# A nanobody against a colicin D immunity domain protein

An aspartate on one of the target's helices marked the site, with nearby glutamates, an arginine and patches of hydrophobic surface completing it. The target was a colicin D immunity protein domain-containing protein from an unclassified Massilia, possibly just one domain of it.

Target sequence: MKYSNIFNSVDFLFSEALRGRGFSCHQAFAYAYDEMELLREGENKFEVLATLTALFVLAKKNGVDFPSSDDFANDVLAELSRVYERYSSDLSGFELSLEEKNRLNSDMKIVAEEFLV

Starting nanobody: QVQLVESGGGLVQAGDSLTLSCAASGRTDSIREVGWFRQHPGKEREFVASIYESSGRLYYADSVKGRFTISRDDVKNMVYLQMNSLKPEDTAVYYCAARLKRESYTVNPDFDYWGQGTQVTVSS

Folding the sequences together gives this model.
Amino acid sequence: MKYSNIFNSVDFLFSEALRGRGFSCHQAFAYAYDEMELLREGENKFEVLATLTALFVLAKKNGVDFPSSDDFANDVLAELSRVYERYSSDLSGFELSLEEKNRLNSDMKIVAEEFLV
Amino acid sequence: QVQLVESGGGLVQAGDSLTLSCAASGRTDSIREVGWFRQHPGKEREFVASIYESSGRLYYADSVKGRFTISRDDVKNMVYLQMNSLKPEDTAVYYCAARLKRESYTVNPDFDYWGQGTQVTVSS
Repeated sequence: MKYSNIFNSVDFLFSEALRGRGFSCHQAFAYAYDEMELLREGENKFEVLATLTALFVLAKKNGVDFPSSDDFANDVLAELSRVYERYSSDLSGFELSLEEKNRLNSDMKIVAEEFLV
Repeated sequence: QVQLVESGGGLVQAGDSLTLSCAASGRTDSIREVGWFRQHPGKEREFVASIYESSGRLYYADSVKGRFTISRDDVKNMVYLQMNSLKPEDTAVYYCAARLKRESYTVNPDFDYWGQGTQVTVSS
């Protein structure tokens, strides 16, 4: 599965949440997070990393905040941190095109700078 | 293979409270999400609230957030919608709906099973 396909799926879920169901931005993130469970909780390292990266890029795009008073916000930021610490240092083992690797790396940098500093 | 039956609708005054019930039967272990939708006269169905089975997370449309509460009783296979501070604009047919679990990755937001609907009328 390509990063672009995972990204497009998450983008669709945000759109469905915001426009189809009338959710707030915070609920749209939670909805997309729940819907992507099979990839997020799976054994494929690329799918786990790519799914969380896409979720947080789109969280930034849609103005989702993660206040320290919110237990869910704290939990997902901790999950992001653990996954990035575990998987982000070397993408060479993934069967991705150079374009897909560059896009994923660029997005991971954006996510780390926005949510993990 | 999932049957949903709503109850609890009726005629109430603005400001009143009302609780809707949804009884689920059949393959209830296959359910991913149970939700409430409503259909205003001459309009499409719109989302109201839902509960996600695996996480227990509750979702609300902005128009009802803070006034409506969704809850469940897993022993009885019941889902409830407590509606407080009702307004005339809440007048609609309310439907319970369920989405099934998926075995493989797929993005499909559509609900698979629907109840018959229960009328809620809020007079001024």

All structures and binding changes described here were computed, not measured. Numbering runs sequentially along each chain, not by an antibody scheme.

At the start, the nanobody's CDR2 surrounded the target's Asp34, its CDR1 paired charges with the target's Glu35 and Arg21, and its CDR3 lay across Phe12, Leu13 and neighbouring target residues. Every substitution below was made in the nanobody, and each design was compared with the current lead, initially this starting sequence.

## 1. Ser54 to Gly, Tyr59 to His

As far as predicted binding went, this CDR2 pair was highly detrimental. Tyr59 had rested against the target's Phe23, Ala30 and Tyr31, hydrogen bonding to Asp34 and the backbone of Ala30 and Tyr31. Histidine kept the packing but not the bonds, probably for lack of reach. Gly54, with no hydroxyl, gave up serine's bond to the target's Glu37.

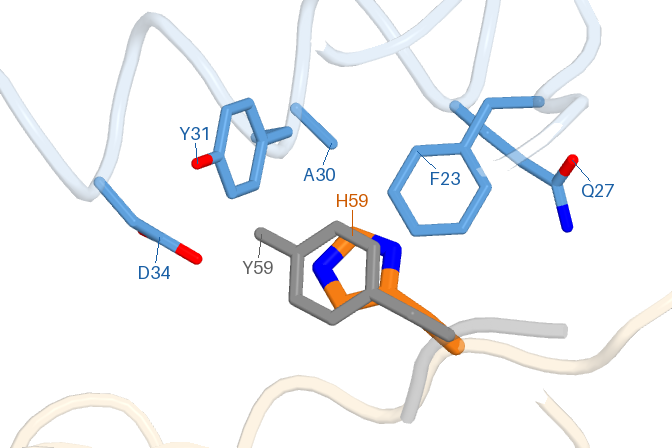
Tyr59 to His near Phe23, Ala30, Tyr31 and Asp34, with the old side chain gray, the new one orange and target residues blue. Only one of the repeated predictions is pictured each time, with dashes for its possible hydrogen bonds; the text counts only contacts that most of the models share.

## 2. Tyr59 to Ser, Tyr105 to Leu

The modelled interaction between the target and this variant suffered. Little Ser59 reached only the target's Phe23. In CDR3, Leu105 still met the target's Met1 and Leu39, but lost tyrosine's contact with Met36 and hydrogen bond to Ser9. Ser54's bond to the target's Glu37 also disappeared.

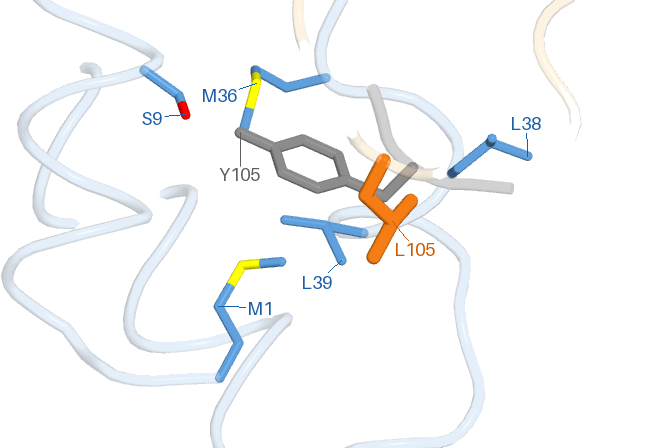
Tyr105 to Leu beside the target's Met1, Ser9, Met36 and Leu39.

## 3. Tyr59 to Ile, Glu103 to Ile, Tyr105 to His

In the model, these substitutions left the nanobody much worse at binding, with no reliable placement on the target. Glu103 had only grazed the target's Leu38, so losing the two well-connected tyrosines was the likelier cause.

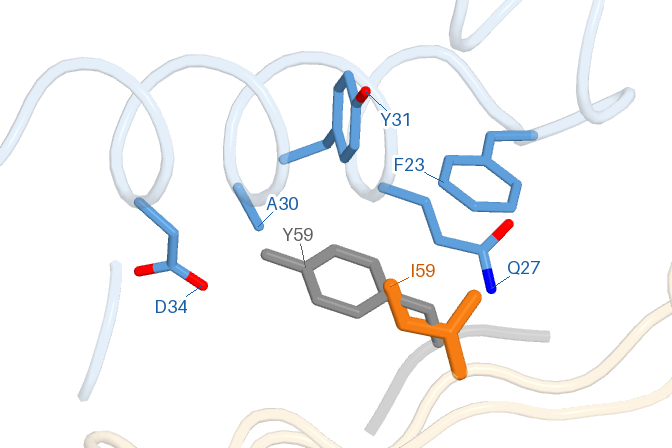
Tyr59 to Ile with the target's Phe23, Ala30, Tyr31 and Asp34.

## 4. Arg32 to Lys, Val107 to Ile

For predicted binding, this pair was beneficial, and the design became the current lead. Lys32 in CDR1 preserved the salt bridge to the target's Glu35, while Ile107 in CDR3 sat against the target's Ser9, Phe12 and Leu13, as valine had. Isoleucine's extra carbon may have filled that largely hydrophobic patch better, but the unchanged partners could not show which substitution helped.

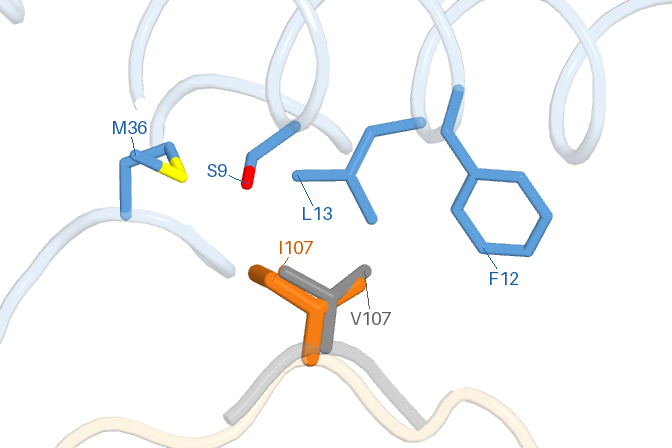
Val107 to Ile among the target's Ser9, Phe12, Leu13 and Met36.

## 5. Arg57 to Tyr, Tyr59 to Ser, Phe111 to Glu

The computed interaction suffered badly, and no dependable complex emerged. Arg57 in CDR2 had lain along the target's Ala30 and Phe72 and formed a salt bridge with Asp34, which neutral tyrosine could not do. The design also removed Tyr59's network and the CDR3 ring of Phe111, which had leaned on the target's Arg21.

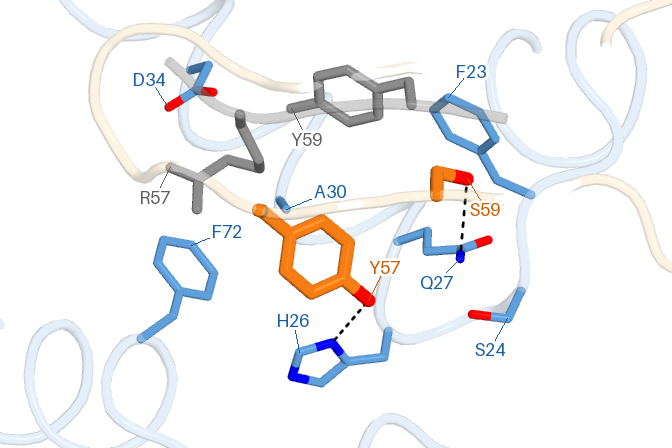
Tyr59 to Ser and Arg57 to Tyr near the target's Phe23, Ala30, Asp34 and Phe72.

## 6. Gly56 to Arg, Ser104 to Asp, Pro109 to Val

These substitutions appeared to leave modelled binding no better or worse, and the current lead stood. Position 56 had no lasting target contact either way, and position 104 merely brushed the target's Leu38. In CDR3, Val109 kept proline's packing on the target's Phe12 and Glu16 but lost its backbone hydrogen bond to Arg21. Tyr105 also let go of the target's Ser9 and Met36.

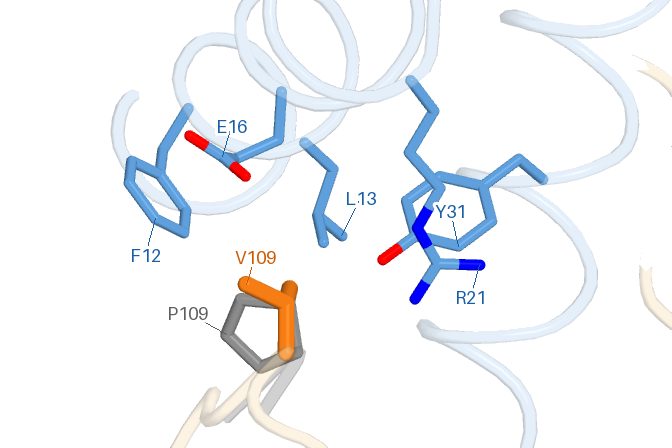
Pro109 to Val with the target's Phe12, Glu16, Arg21 and Tyr31.

## 7. Arg57 to Tyr, Leu58 to Phe, Ile107 to Leu

This combination was predicted to be strongly detrimental, and the binding position became uncertain. Leu58 had hardly met the target's Gln27. More plausible causes were the charge removed beside the target's Asp34 and leucine's different branching against Phe12 and Leu13.

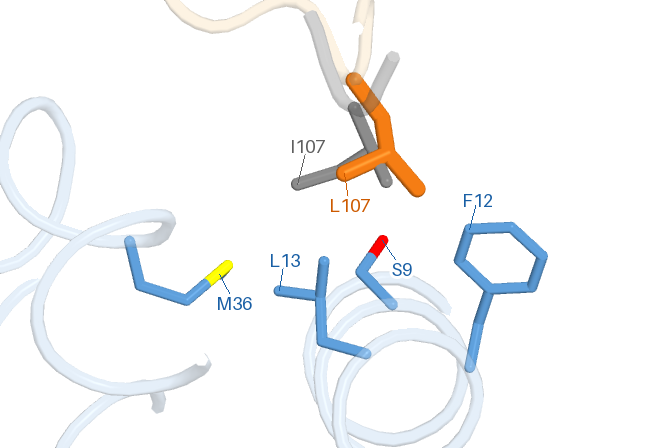
Ile107 to Leu beside the target's Ser9, Phe12 and Leu13.

## 8. Tyr52 to Val, Ser55 to Gly, Arg57 to Trp

The predicted interaction with this variant suffered severely, leaving no trustworthy pose. All the replaced CDR2 residues had engaged the target's Asp34: Tyr52 bonded to its backbone and to neighbouring Glu35, Ser55 offered a hydrogen bond, and Arg57 supplied the countercharge. The replacements were poorly suited to such an acidic surface.

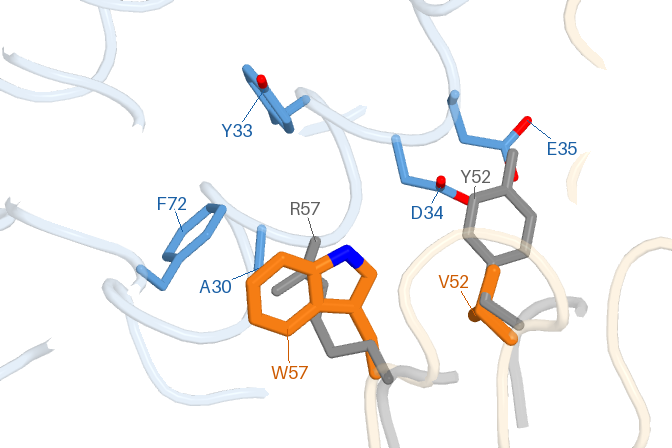
Arg57 to Trp and Tyr52 to Val near the target's Asp34, Glu35 and Phe72.

## 9. Tyr52 to His, Arg57 to Leu, Ile107 to Trp

In the model, this set left the nanobody far poorer at binding and without a credible docking position. Leucine could not pair with the target's Asp34, histidine was shorter than the tyrosine it replaced, and tryptophan may have crowded the target's Phe12 and Leu13. Their effects could not be separated.

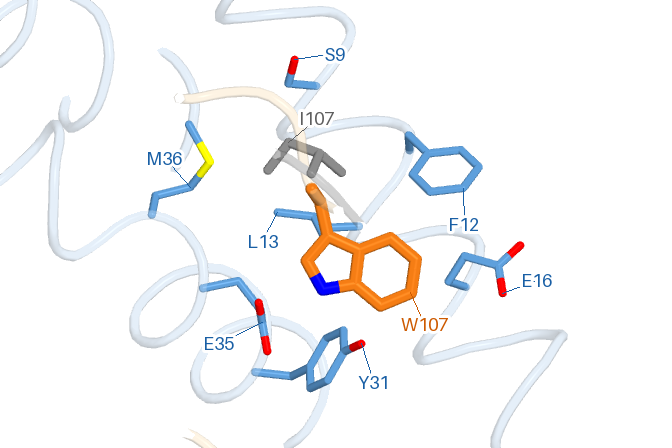
Ile107 to Trp among the target's Ser9, Phe12, Leu13 and Met36.

## 10. Tyr52 to Leu, Ile107 to Val

Where computed binding was concerned, this pair was very detrimental. Leu52 still touched the target's Asp34 but could not reproduce tyrosine's hydrogen bonds. Val107 held the target's Phe12 and Leu13 but lost Ser9, and framework Asp62 lost its backbone bond to the target's Gly22. Since valine had served in the starting design, position 52 was the stronger suspect.

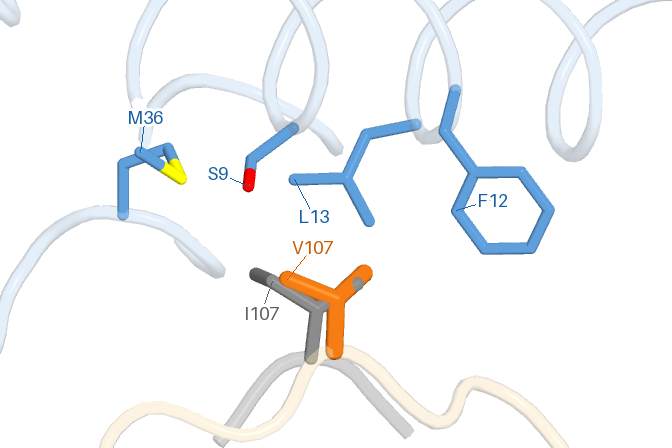
Ile107 to Val with the target's Ser9, Phe12 and Leu13.

## 11. Val34 to Ile, Ser104 to Asp, Pro109 to Val

The modelled interaction benefited, and this design became the current lead. Val109 packed against the target's Tyr31 as well as Phe12 and Glu16, although the backbone bond to Arg21 went, as did Tyr105's contacts with Ser9 and Met36. Asp104 stayed peripheral.

Design 6 shared the two CDR3 substitutions, so either Ile34 helped here or Arg56 had masked a gain there. The nanobody's Ile34, in CDR1, made no stable target contact, so any help was presumably indirect.

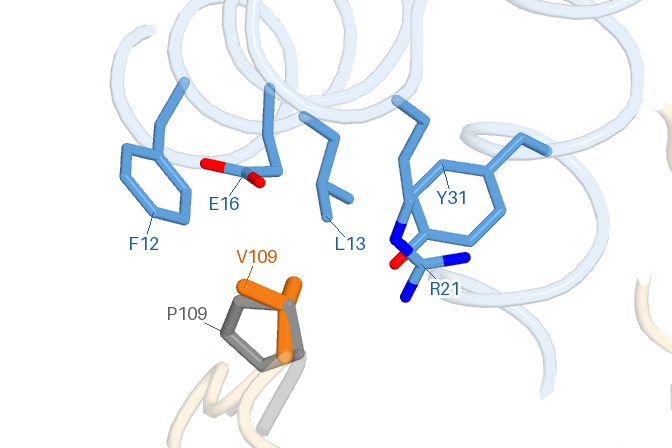
Pro109 to Val beside the target's Phe12, Glu16, Arg21 and Tyr31.

## 12. Glu33 to Pro, Val109 to Trp

These substitutions appeared to leave the nanobody much weaker in predicted binding. Pro33 abandoned CDR1's salt bridge to the target's Arg21. Trp109 met the target's Phe12 and Leu13 but no longer Glu16 or Tyr31. The nanobody shifted, perhaps to accommodate the large ring, and Lys32 lost its salt bridge to the target's Glu35.

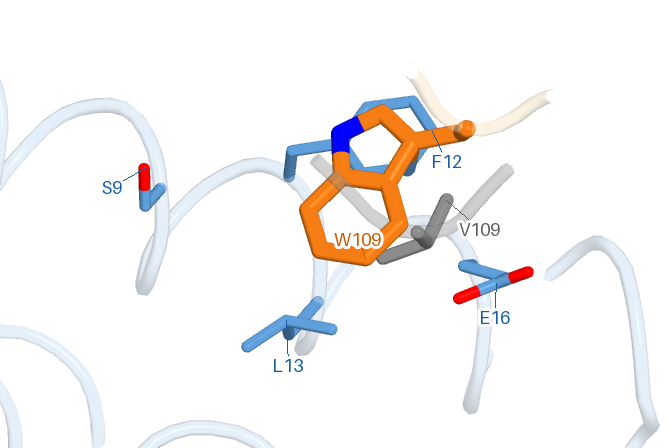
Val109 to Trp near the target's Phe12, Leu13 and Glu16, with the old binder laid onto the new pose.

## 13. Lys32 to Tyr, Phe111 to Tyr

For modelled binding, this pair was sharply detrimental. Tyr32 traded the salt bridge with the target's Glu35 for packing on Leu38 and a bond to the Asp34 backbone, which Tyr52 lost. Ser54's bond to the target's Glu37 also went. Tyr111 added a hydrogen bond to the target's Arg21, but the new contacts apparently did not compensate.

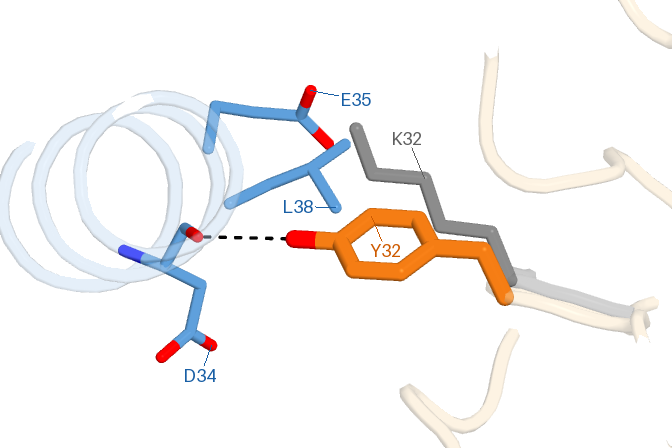
Lys32 to Tyr with the target's Asp34, Glu35 and Leu38.

## 14. Ser55 to Asn, Leu58 to Phe

The predicted interaction was essentially unaffected, and neither substitution was kept. Asparagine, also small and polar, maintained the hydrogen bond to the target's Asp34. Phe58, like leucine, only skimmed the target's Gln27. This tolerance suggested that Phe58 had not driven the outcome of design 7.

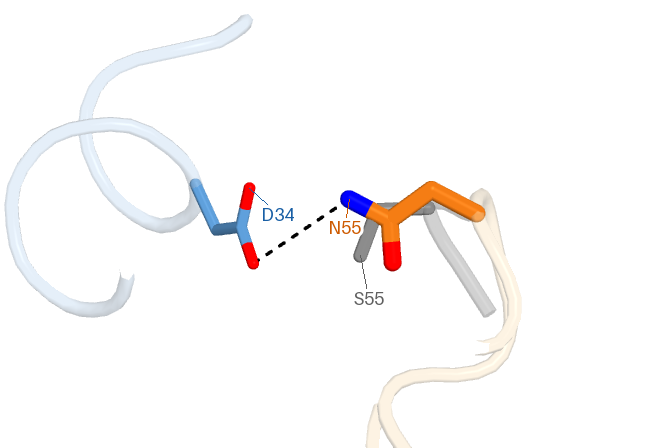
Ser55 to Asn beside the target's Asp34.

## 15. Tyr52 to Trp, Tyr59 to Glu, Arg99 to Lys

In the model, this trio left the nanobody far worse at binding. Trp52 packed on the target's Tyr31, Asp34 and Glu35 without tyrosine's hydrogen bonds. Glu59 bonded to the target's Gln27, but lost Ala30, Tyr31 and Asp34 and brought negative charge toward an acidic helix. Lys99 in CDR3 retained the salt bridge to the target's Glu35 and added a bond to Tyr31, making it the least likely cause.

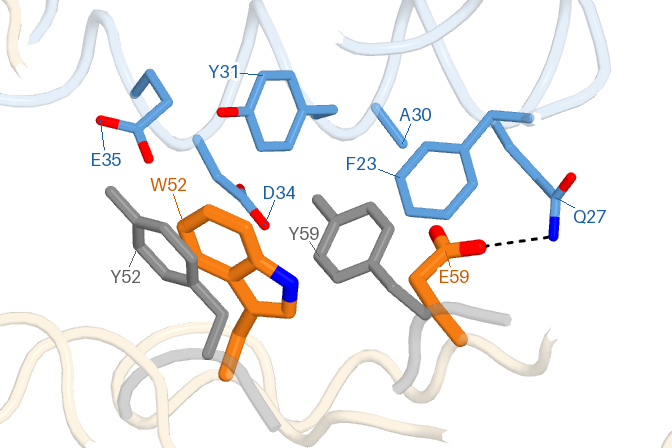
Tyr59 to Glu and Tyr52 to Trp near the target's Gln27, Tyr31, Asp34 and Glu35.

## 16. Ser54 to Val, Phe111 to Ala

As for predicted binding, these substitutions were heavily detrimental. Val54 had no hydroxyl for the target's Glu37 and scarcely touched it, while Ala111 was too short to cover the target's Arg21. Tyr52 also lost its hydrogen bond to the target's Glu35.

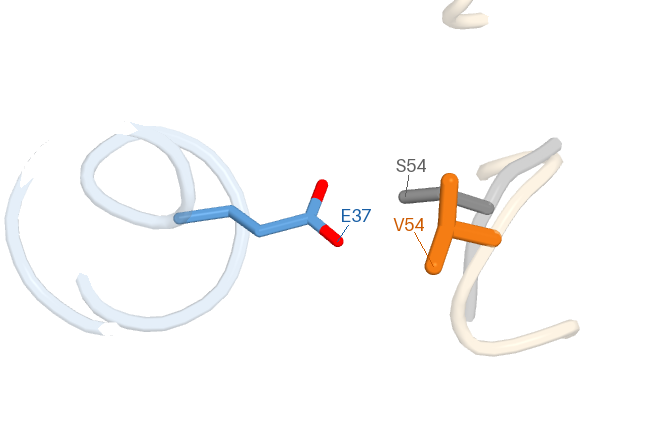
Ser54 to Val beside the target's Glu37.

## What the predictions favor

Design 11 was the best overall, with a confidently modelled interface and far better predicted binding than the start. It carried Arg32 to Lys, Val34 to Ile, Ser104 to Asp, Val107 to Ile and Pro109 to Val.

Final nanobody: QVQLVESGGGLVQAGDSLTLSCAASGRTDSIKEIGWFRQHPGKEREFVASIYESSGRLYYADSVKGRFTISRDDVKNMVYLQMNSLKPEDTAVYYCAARLKREDYTINVDFDYWGQGTQVTVSS

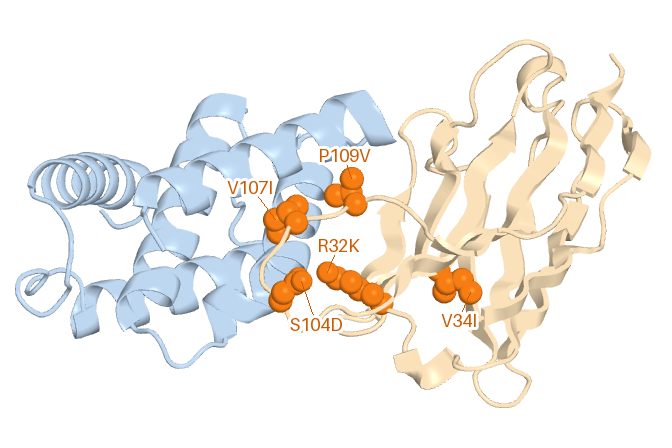
The final complex, with the target pale blue, the nanobody pale orange and side chains that differ from the start as orange spheres.

Because substitutions always came in groups, these preferences are inferences. Around the target's Asp34, Glu35 and Glu37, the predictions favored hydrogen-bond donors and positive charge: the nanobody's Tyr52, Arg57 and Tyr59, serine at 54, serine or asparagine at 55, and basic residues at 32 and 99. Every design that replaced Tyr52, Arg57 or Tyr59 scored worse.

Beside the target's Arg21, they favored the nanobody's Glu33 and Phe111, with framework Phe47 also packing there. On the target's Phe12 and Leu13 patch, they favored compact, branched side chains, Ile107 and Val109, with Tyr105 covering nearby Met1, Leu38 and Leu39. Nanobody positions 56, 58 and 104 appeared tolerant.

The predictions argued against tryptophan at 107 or 109, against shrinking Phe111, and above all against trading the nanobody's polar and charged contacts on the acidic helix for hydrophobic bulk.